The binder covers a largely helical surface of a bacterial DUF6285 domain-containing protein, where leucines, valines and a tryptophan lie among charged side chains, many of them arginines.

The target sequence is: MQDRPTYDELLAAVERFLDEEIVPNSEGARRFHGRVAANVIRIVRRELEREEEQLAGEWAGLDGLLGPAEQPQGRSALRDAIAARTEELCGRIRAGEADSGPFRAAVLAHLRRAVRDKLLVSNPAWLEEKTS

The starting design is a 94-residue minibinder: DEEEEIIEEIEEFVEELAEIGYDEELVQFYVSRPGAFKVLAGFVKKLKNSDSPSKLLDILLDILRFIDASSGSPESIAINQILLKILLKILESQ

The two are predicted to dock like this:
């Protein structure tokens, strides 16, 4: 059972205030910035919801490309390790290992997943329209 | 010239984002800032000048790492969504 209010519940309250009080009662630049602020809150809420599964998925993808490695504990350490393994992947790409064949196909699949995961956080409506 | 052609491609992607429900006026506002345009044009030019399979993948990974390093500012959000759409289109063609 999570502590209450959760981060998501706090952000939902701010989002609701922006959508229901600020934006409807604002004009011009204030209205635009209010809409942007609400959108930023929605992005953060989706990131908090999806981050654990997306980091695990990205790590699994790198395991498939580079071979298994011990996954670090903690989100900051995991992000740093993903970045380091991505740099290792870049080295193999620059060496020509992904110029053709099954490894290239696997790298492309990994990149497609990465792009999809980022769109699920930043603008999921684009993915729904795209897949239709 | 090349810069004008790149500008037209960026504007096309912005219009496509607007068609799927992103506010075109808001995206145009943030993308029209000189810093945002320079970033987008720089990456599009690198992609257009890519001359090998390894160079293309290297540029795609550079774009993804740029997105990961971005701040949460409204300008960065707009840039990143356009870059993600460009990446998606390129990856679909592969």
């Amino acid at each position: 059972m999570q502590d209450r209010p959760t981060y998501d519940e706090l952000l939902a309250a701010v989002e609701r205030f922006l959508d229901e009080e600020i934006v409807p009662n604002s004009e011009g630049a204030r209205r635009f910035h209010g809409r942007v602020a609400a959108n930023v809150i929605r992005i953060v809420r989706r990131e908090l919801e999806r981050e654990e599964e997306q980091l695990a998925g990205e790590w699994a993808g790198l395991d498939g490309l580079l071979g298994p490695a011990e996954q670090p504990q903690g989100r900051s350490a995991l992000r740093d390790a993903i970045a380091a393994r991505t740099e290792e992947l870049c080295g193999r790409i620059r060496a020509g290992e992904a110029d053709s064949g099954p490894f290239r196909a696997a790298v492309l699949a990994h990149l497609r997943r990465a792009v999809r995961d980022k769109l699920l956080v930043s603008n999921p409506a684009w993915l729904e329209e795209k897949t239709s | 010239d090349e810069e004008e052609e790149i500008i037209e491609e960026i504007e096309e992607f912005v219009e496509e984002l607007a068609e799927i429900g992103y506010d075109e006026e808001l995206v145009q506002f943030y993308v029209s800032r000189p810093g945002a345009f320079k970033v987008l044009a720089g990456f599009v030019k690198k992609l257009k000048n890519s001359d090998s399979p390894s160079k293309l993948l290297d540029i795609l990974l550079d774009i993804l790492r740029f997105i990961d390093a971005s701040s949460g500012s409204p300008e960065s959000i707009a840039i990143n969504q356009i870059l993600l759409k460009i990446l998606l289109k390129i990856l679909e063609s592969q």

Binder helix 4 runs across the target from E87 to K118, and helix 5 follows target L111, V115 and L119 towards W126. Binder helix 2 meets a separate patch formed by target F32, R35 and V36. Every effect described rests on a model's assessment of a predicted interface, so structures and outcomes alike are computed rather than measured. Each mutant is made from and compared with the incumbent, the best design so far, and its swaps are kept only if it improves on that design.

The first mutant carries R65→K in helix 4, where the arginine forms a salt bridge with target E87 and lies near the like charge of target R94. The swap is predicted to be tolerated. Lysine reproduces both the attraction and the repulsion, which suggests that either basic side chain serves.

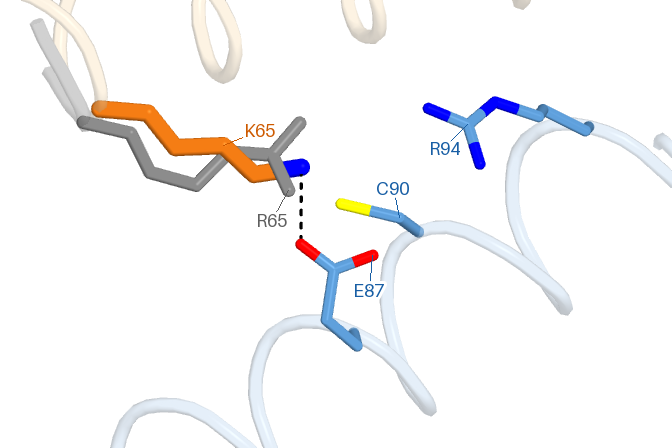
R65→K beside target E87, C90 and R94, with the old side chain gray, the new one orange and target residues blue. The close-ups each come from a single predicted structure, whose polar contacts are dashed; the description keeps to bonds found in a majority of the models.

P53→G removes a helix 4 proline that rests against target D99. The mutant is a poorer predicted binder. Glycine makes a backbone hydrogen bond to target R104, but binder L26 and Y30 lose touch with target V36. The added flexibility may unsettle this end of the helix.

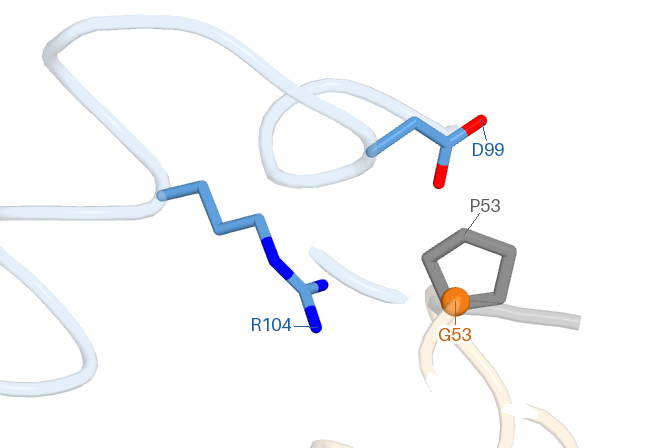
P53→G with target D99 and R104.

P53→Y replaces the same proline beside target D99 with an aromatic residue. This too is predicted to be damaging. Tyrosine lies against target R104 and L108, while binder Q94 loses its hydrogen bond to that arginine. Since both a smaller and a larger residue fall short, proline's compact, rigid ring may be what suits the site.

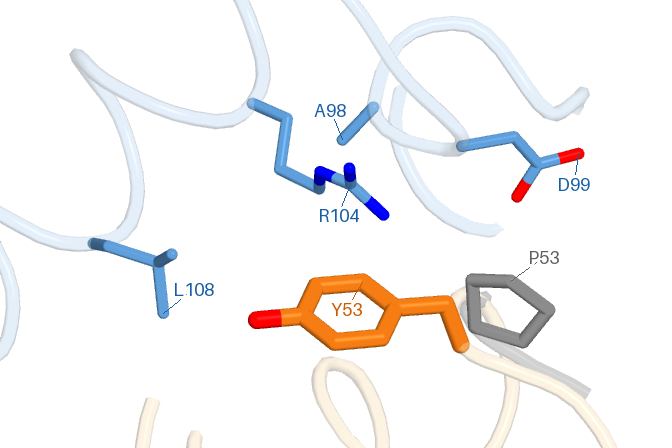
P53→Y among target A98, D99, R104 and L108.

The next mutant pairs D68→Y, at a helix 4 aspartate bridged to target K118, with I77→L, at a helix 5 contact with target I43. The result is a poorer predicted binder. Both new residues touch the old partners, but tyrosine cannot form the salt bridge. That loss is a plausible cause, although neither swap is tested alone.

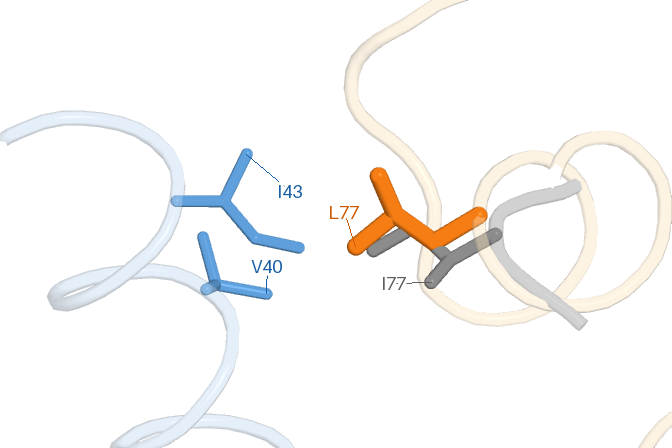
I77→L beside target V40 and I43.

In helix 2, D23→P replaces an aspartate that pairs with target R35. The prediction is essentially unchanged. Proline finds no lasting partner, and binder E25 and L26 slip from target F32 and V36, so this patch appears to contribute little in the starting design.

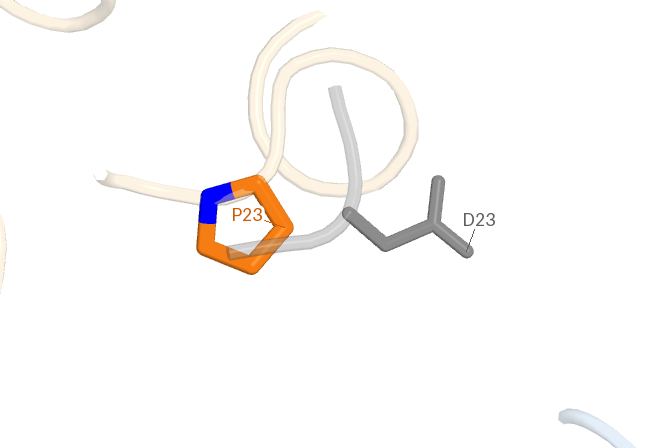
D23→P, with the old binder laid onto the new pose.

P53→D and L64→E put acids in helix 4, at positions touching target D99 and K118 respectively. Together they are predicted to be severely damaging. The aspartate gains a salt bridge to target R104, but the glutamate sits near the like charge of target E58, and nonpolar contacts with target I43, V107 and L111 are lost. Repulsion and the cost of burying a charge may compound the loss of proline.

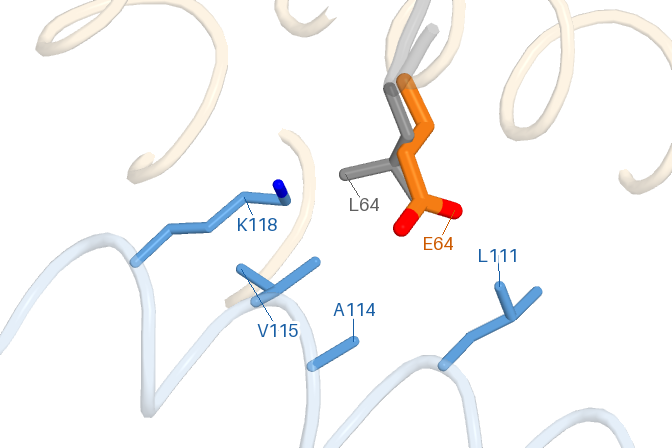
L64→E among target L111, A114, V115 and K118.

D68→L alters the salt-bridge partner of target K118, alongside Q81→D at a helix 5 glutamine that hydrogen-bonds to target N123 and the backbone of target S122. This mutant is a poorer predicted binder. Leucine touches the lysine without balancing its charge, and aspartate keeps only the bond to N123. The missing salt bridge is again a suspect, though the two effects cannot be separated.

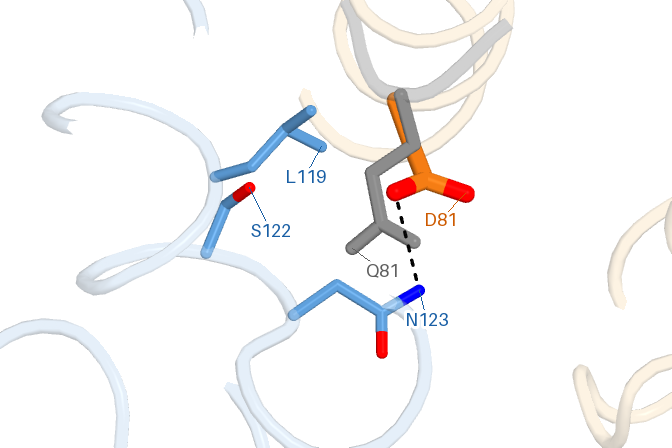
Q81→D with target L119, S122 and N123.

Y22→F takes the hydroxyl from a loop residue that only grazes target N39 and N123. Predicted binding stays about level. Phenylalanine still brushes N123, and the hydroxyl seems dispensable at so peripheral a site.

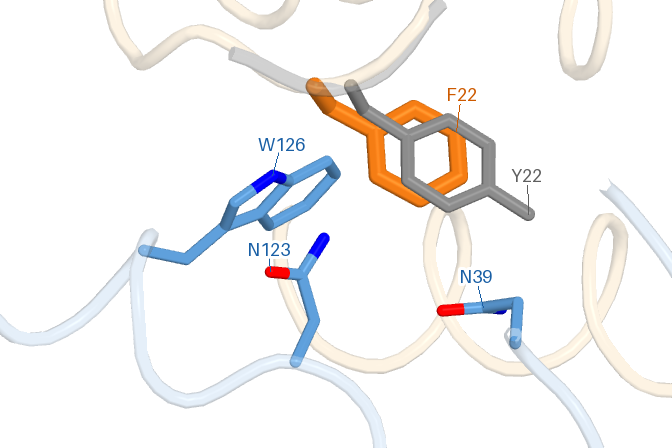
Y22→F near target N39, N123 and W126.

P53→K changes the proline next to target D99, while L91→E changes a helix 5 leucine seated against target L111 and R112. The combination gives a much poorer predicted binder. Lysine lies along target R104, and glutamate reaches target L108 and pairs with R112 but leaves L111. The new salt bridge probably cannot repay the loss of hydrophobic packing and of the proline.

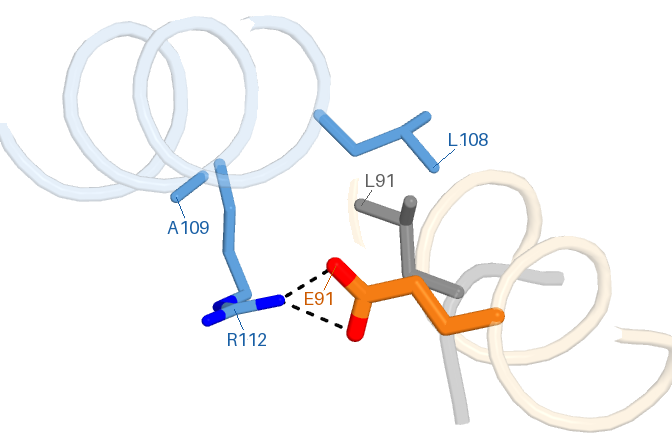
L91→E with target L108, A109 and R112, the old binder laid onto the new pose.

P34→N affects a loop proline with no persistent contact on the target. It is predicted to be tolerated. Asparagine makes none either, and the other contacts are unchanged, as expected of a position outside the interface.

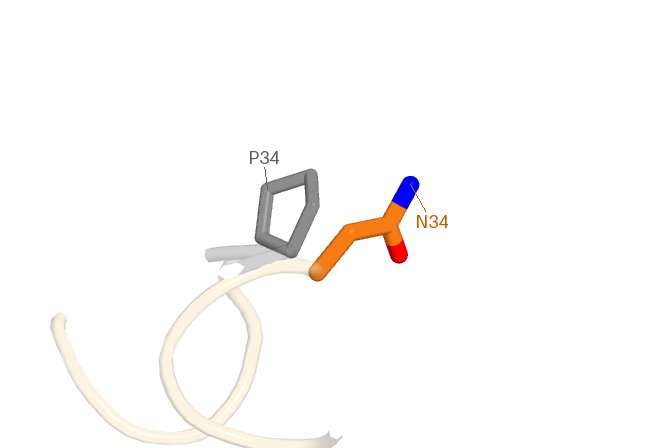
P34→N, with no target residue close enough to draw.

I20→V shortens a loop residue touching target W126 and E129, and D62→L replaces a helix 4 aspartate with no regular partner. The mutant is a comparable predicted binder. Valine only skims the tryptophan and leucine remains unengaged, suggesting that the isoleucine's full reach is not essential.

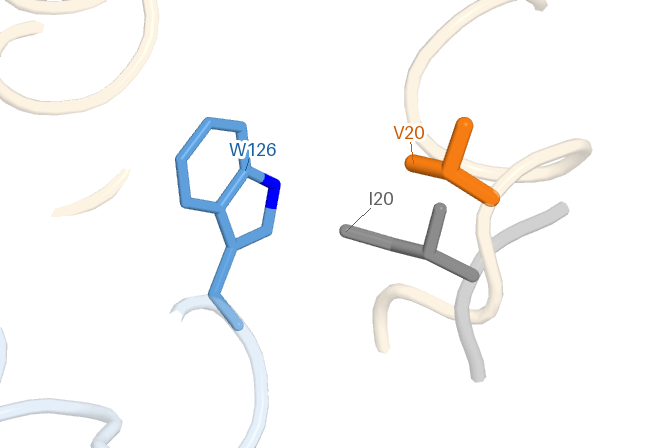
I20→V beside target W126, the old binder laid onto the new pose.

Q81→I puts a nonpolar residue in place of the glutamine bonded to target S122 and N123. The swap is predicted to be neutral. Isoleucine gives up the hydrogen bonds but stays against S122, and binder L88 gains contact with target L119. Nonpolar packing may make up for the polar bonds.

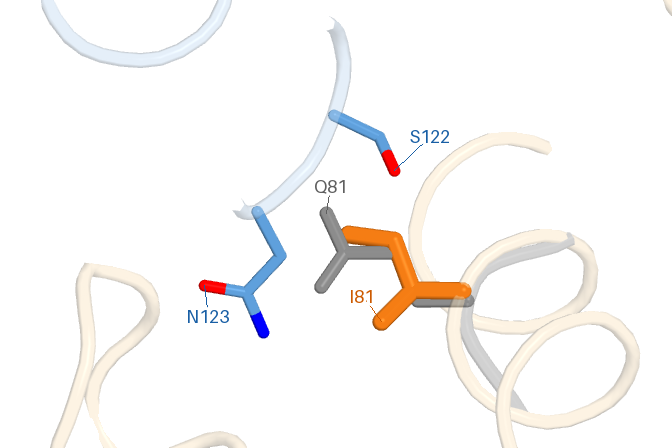
Q81→I with target S122 and N123.

L64→I changes the branching of the helix 4 leucine that lies against target K118. This is also predicted to be tolerated. Isoleucine leans on target V115 instead, consistent with a site that cares more about hydrophobicity than exact shape.

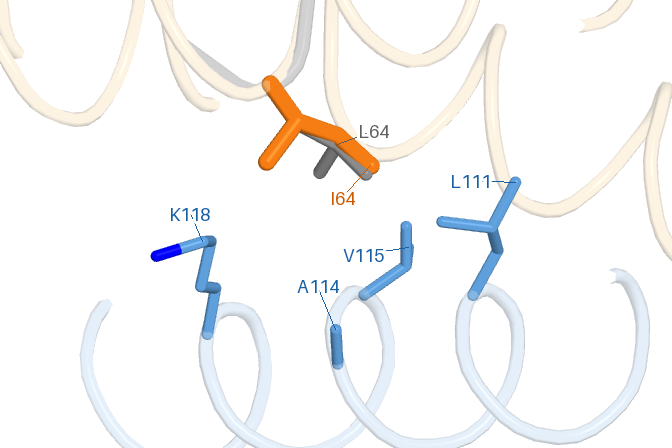
L64→I among target L111, A114, V115 and K118.

Two helix 2 swaps come together in D23→Q, at the partner of target R35, and F29→Y, at a ring with no sustained target contact. The mutant is a better predicted binder and replaces the starting design as incumbent. Glutamine hydrogen-bonds to target N39 and the backbone of target S122, tyrosine meets target F32, and binder V27 reaches target W126. Helix 2 thus seems better seated, although neither swap can be credited alone.

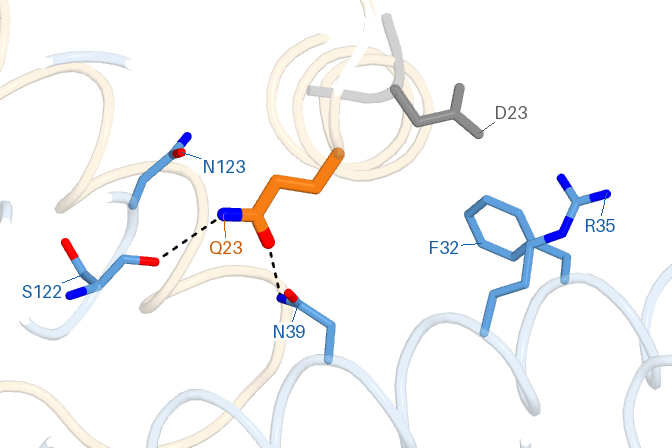
D23→Q among target F32, R35, N39, S122 and N123.

On this background, E25→D shortens the acid now paired with target R35, and L26→V trims a leucine touching target F32, R35, V36 and N39. The pair is predicted to be tolerated. Aspartate preserves the salt bridge and valine keeps F32 and V36, which may be all that this part of helix 2 requires.

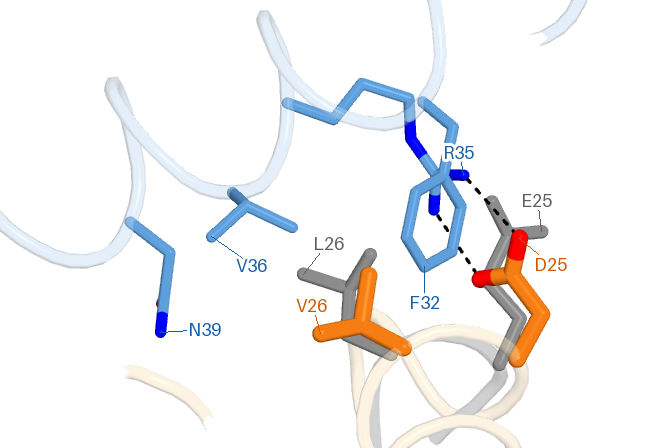
L26→V and E25→D with target F32, R35, V36 and N39.

D58→M replaces a helix 4 aspartate bridged to target R94, and L88→F enlarges a helix 5 leucine that meets target V115, R116 and L119. The mutant is neither a better nor a poorer predicted binder. Methionine spreads over target C90, I93 and R94, while phenylalanine trades target R116 for W126, L127 and K130. The wider packing may merely offset the lost salt bridge.

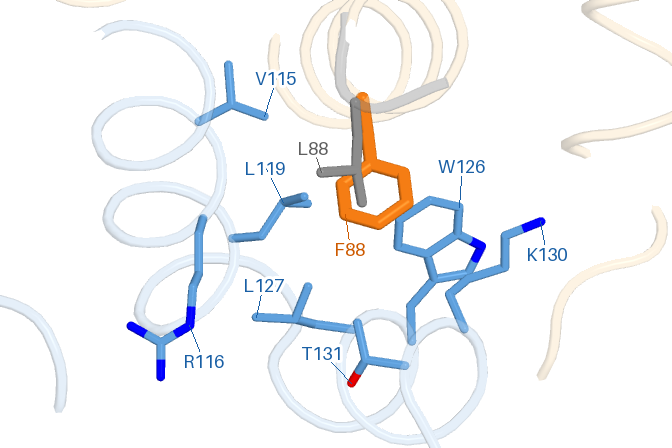
L88→F among target V115, R116, L119, W126, L127 and K130.

Y22→H returns to the loop tyrosine, which has no stable target contact in the incumbent. The swap is predicted to be advantageous and is carried forward. Histidine only brushes target R35, but binder L17 gains a backbone hydrogen bond to target W126 and binder Y29 reaches target H33, while binder Q23 loses its bonds to target N39 and S122. The loop may let its neighbours settle differently, since the histidine's own contacts do not explain the gain.

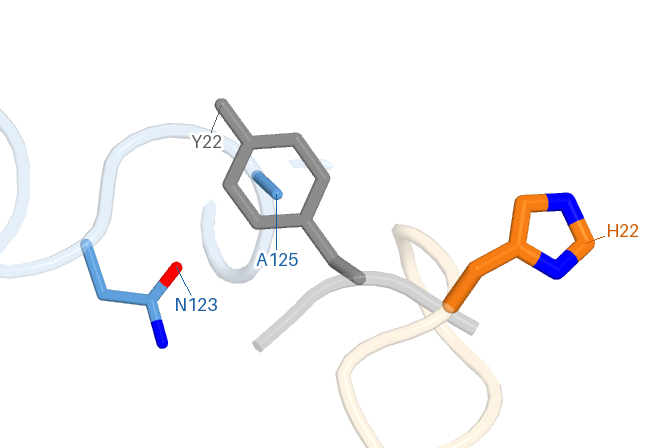
Y22→H near target N123 and A125.

S54→V alters a helix 4 serine that touches target I93 and has a backbone hydrogen bond to target D99. With it, Q81→N shortens the glutamine spanning target S122, N123 and W126. A poorer predicted binder results. Valine makes only glancing contacts, and asparagine holds S122 and W126 but loses N123. Either a poor fit of the branched valine or the shorter reach of the amide could be responsible.

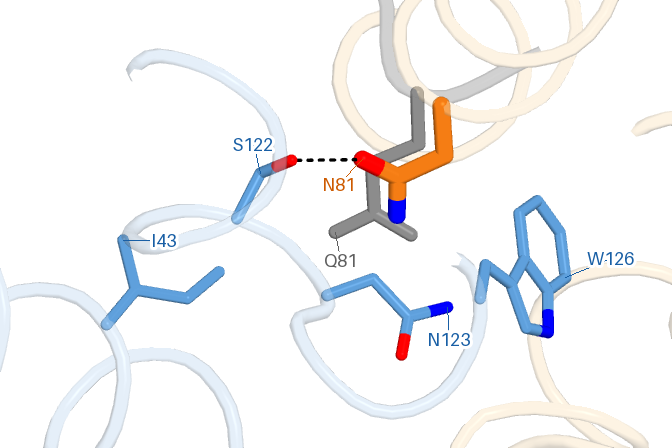
Q81→N with target I43, S122, N123 and W126.

L91→Y places an aromatic ring where the helix 5 leucine nestles among target L111, R112 and V115. The swap is predicted to be severely damaging. Tyrosine keeps these neighbours and adds target L108, but the backbone hydrogen bond to R112 disappears, and binder L88 and E92 both lose target R116. The ring is probably too bulky or too polar to sit there without displacing the helix.

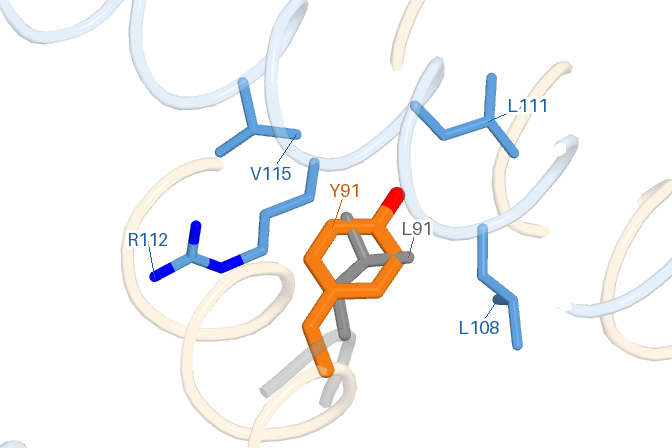
L91→Y among target L108, L111, R112 and V115.

The best design overall carries D23→Q, F29→Y and Y22→H. It is a better predicted binder than the starting design, and its interface is modelled with confidence.

Its sequence is: DEEEEIIEEIEEFVEELAEIGHQEELVQYYVSRPGAFKVLAGFVKKLKNSDSPSKLLDILLDILRFIDASSGSPESIAINQILLKILLKILESQ

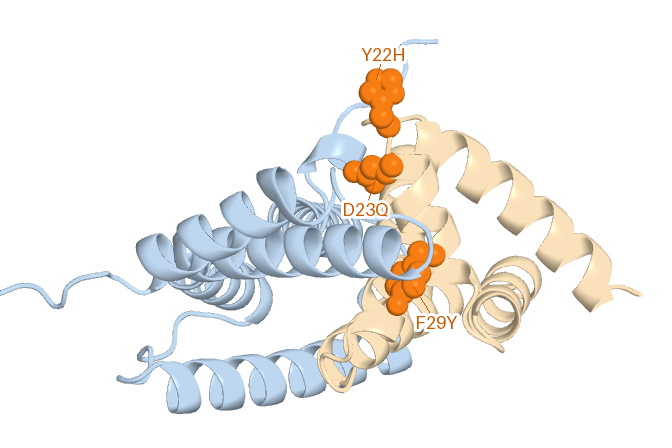
The final complex, with the target pale blue, the binder pale orange and the side chains that differ from the start as orange spheres.

The predictions favor a hydrophobic core in which binder L57, L61, L84, L87, L88 and L91 cover the target from C90 and I93 through L111 and V115 to L119. Leucine is preferred at binder position 91 and proline at 53, whereas 64 accepts either leucine or isoleucine. At the rim, an acid at binder position 68 appears worth keeping opposite target K118, though the evidence comes from paired swaps, and either arginine or lysine at 65 can face target E87. Binder position 81 takes glutamine or isoleucine, while the shorter polar residues tried there occur only in poorer double mutants.

The predicted gains lie in helix 2 and the loop before it, where binder H22, with Q23 and Y29 as a pair, accompanies fuller engagement of target F32, H33 and W126. The predictions argue against replacing binder P53, against tyrosine at 91 and, less directly, against acids at 64 or 91. They favor keeping the fit of the hydrophobic core, even where a larger or charged side chain offers a new contact.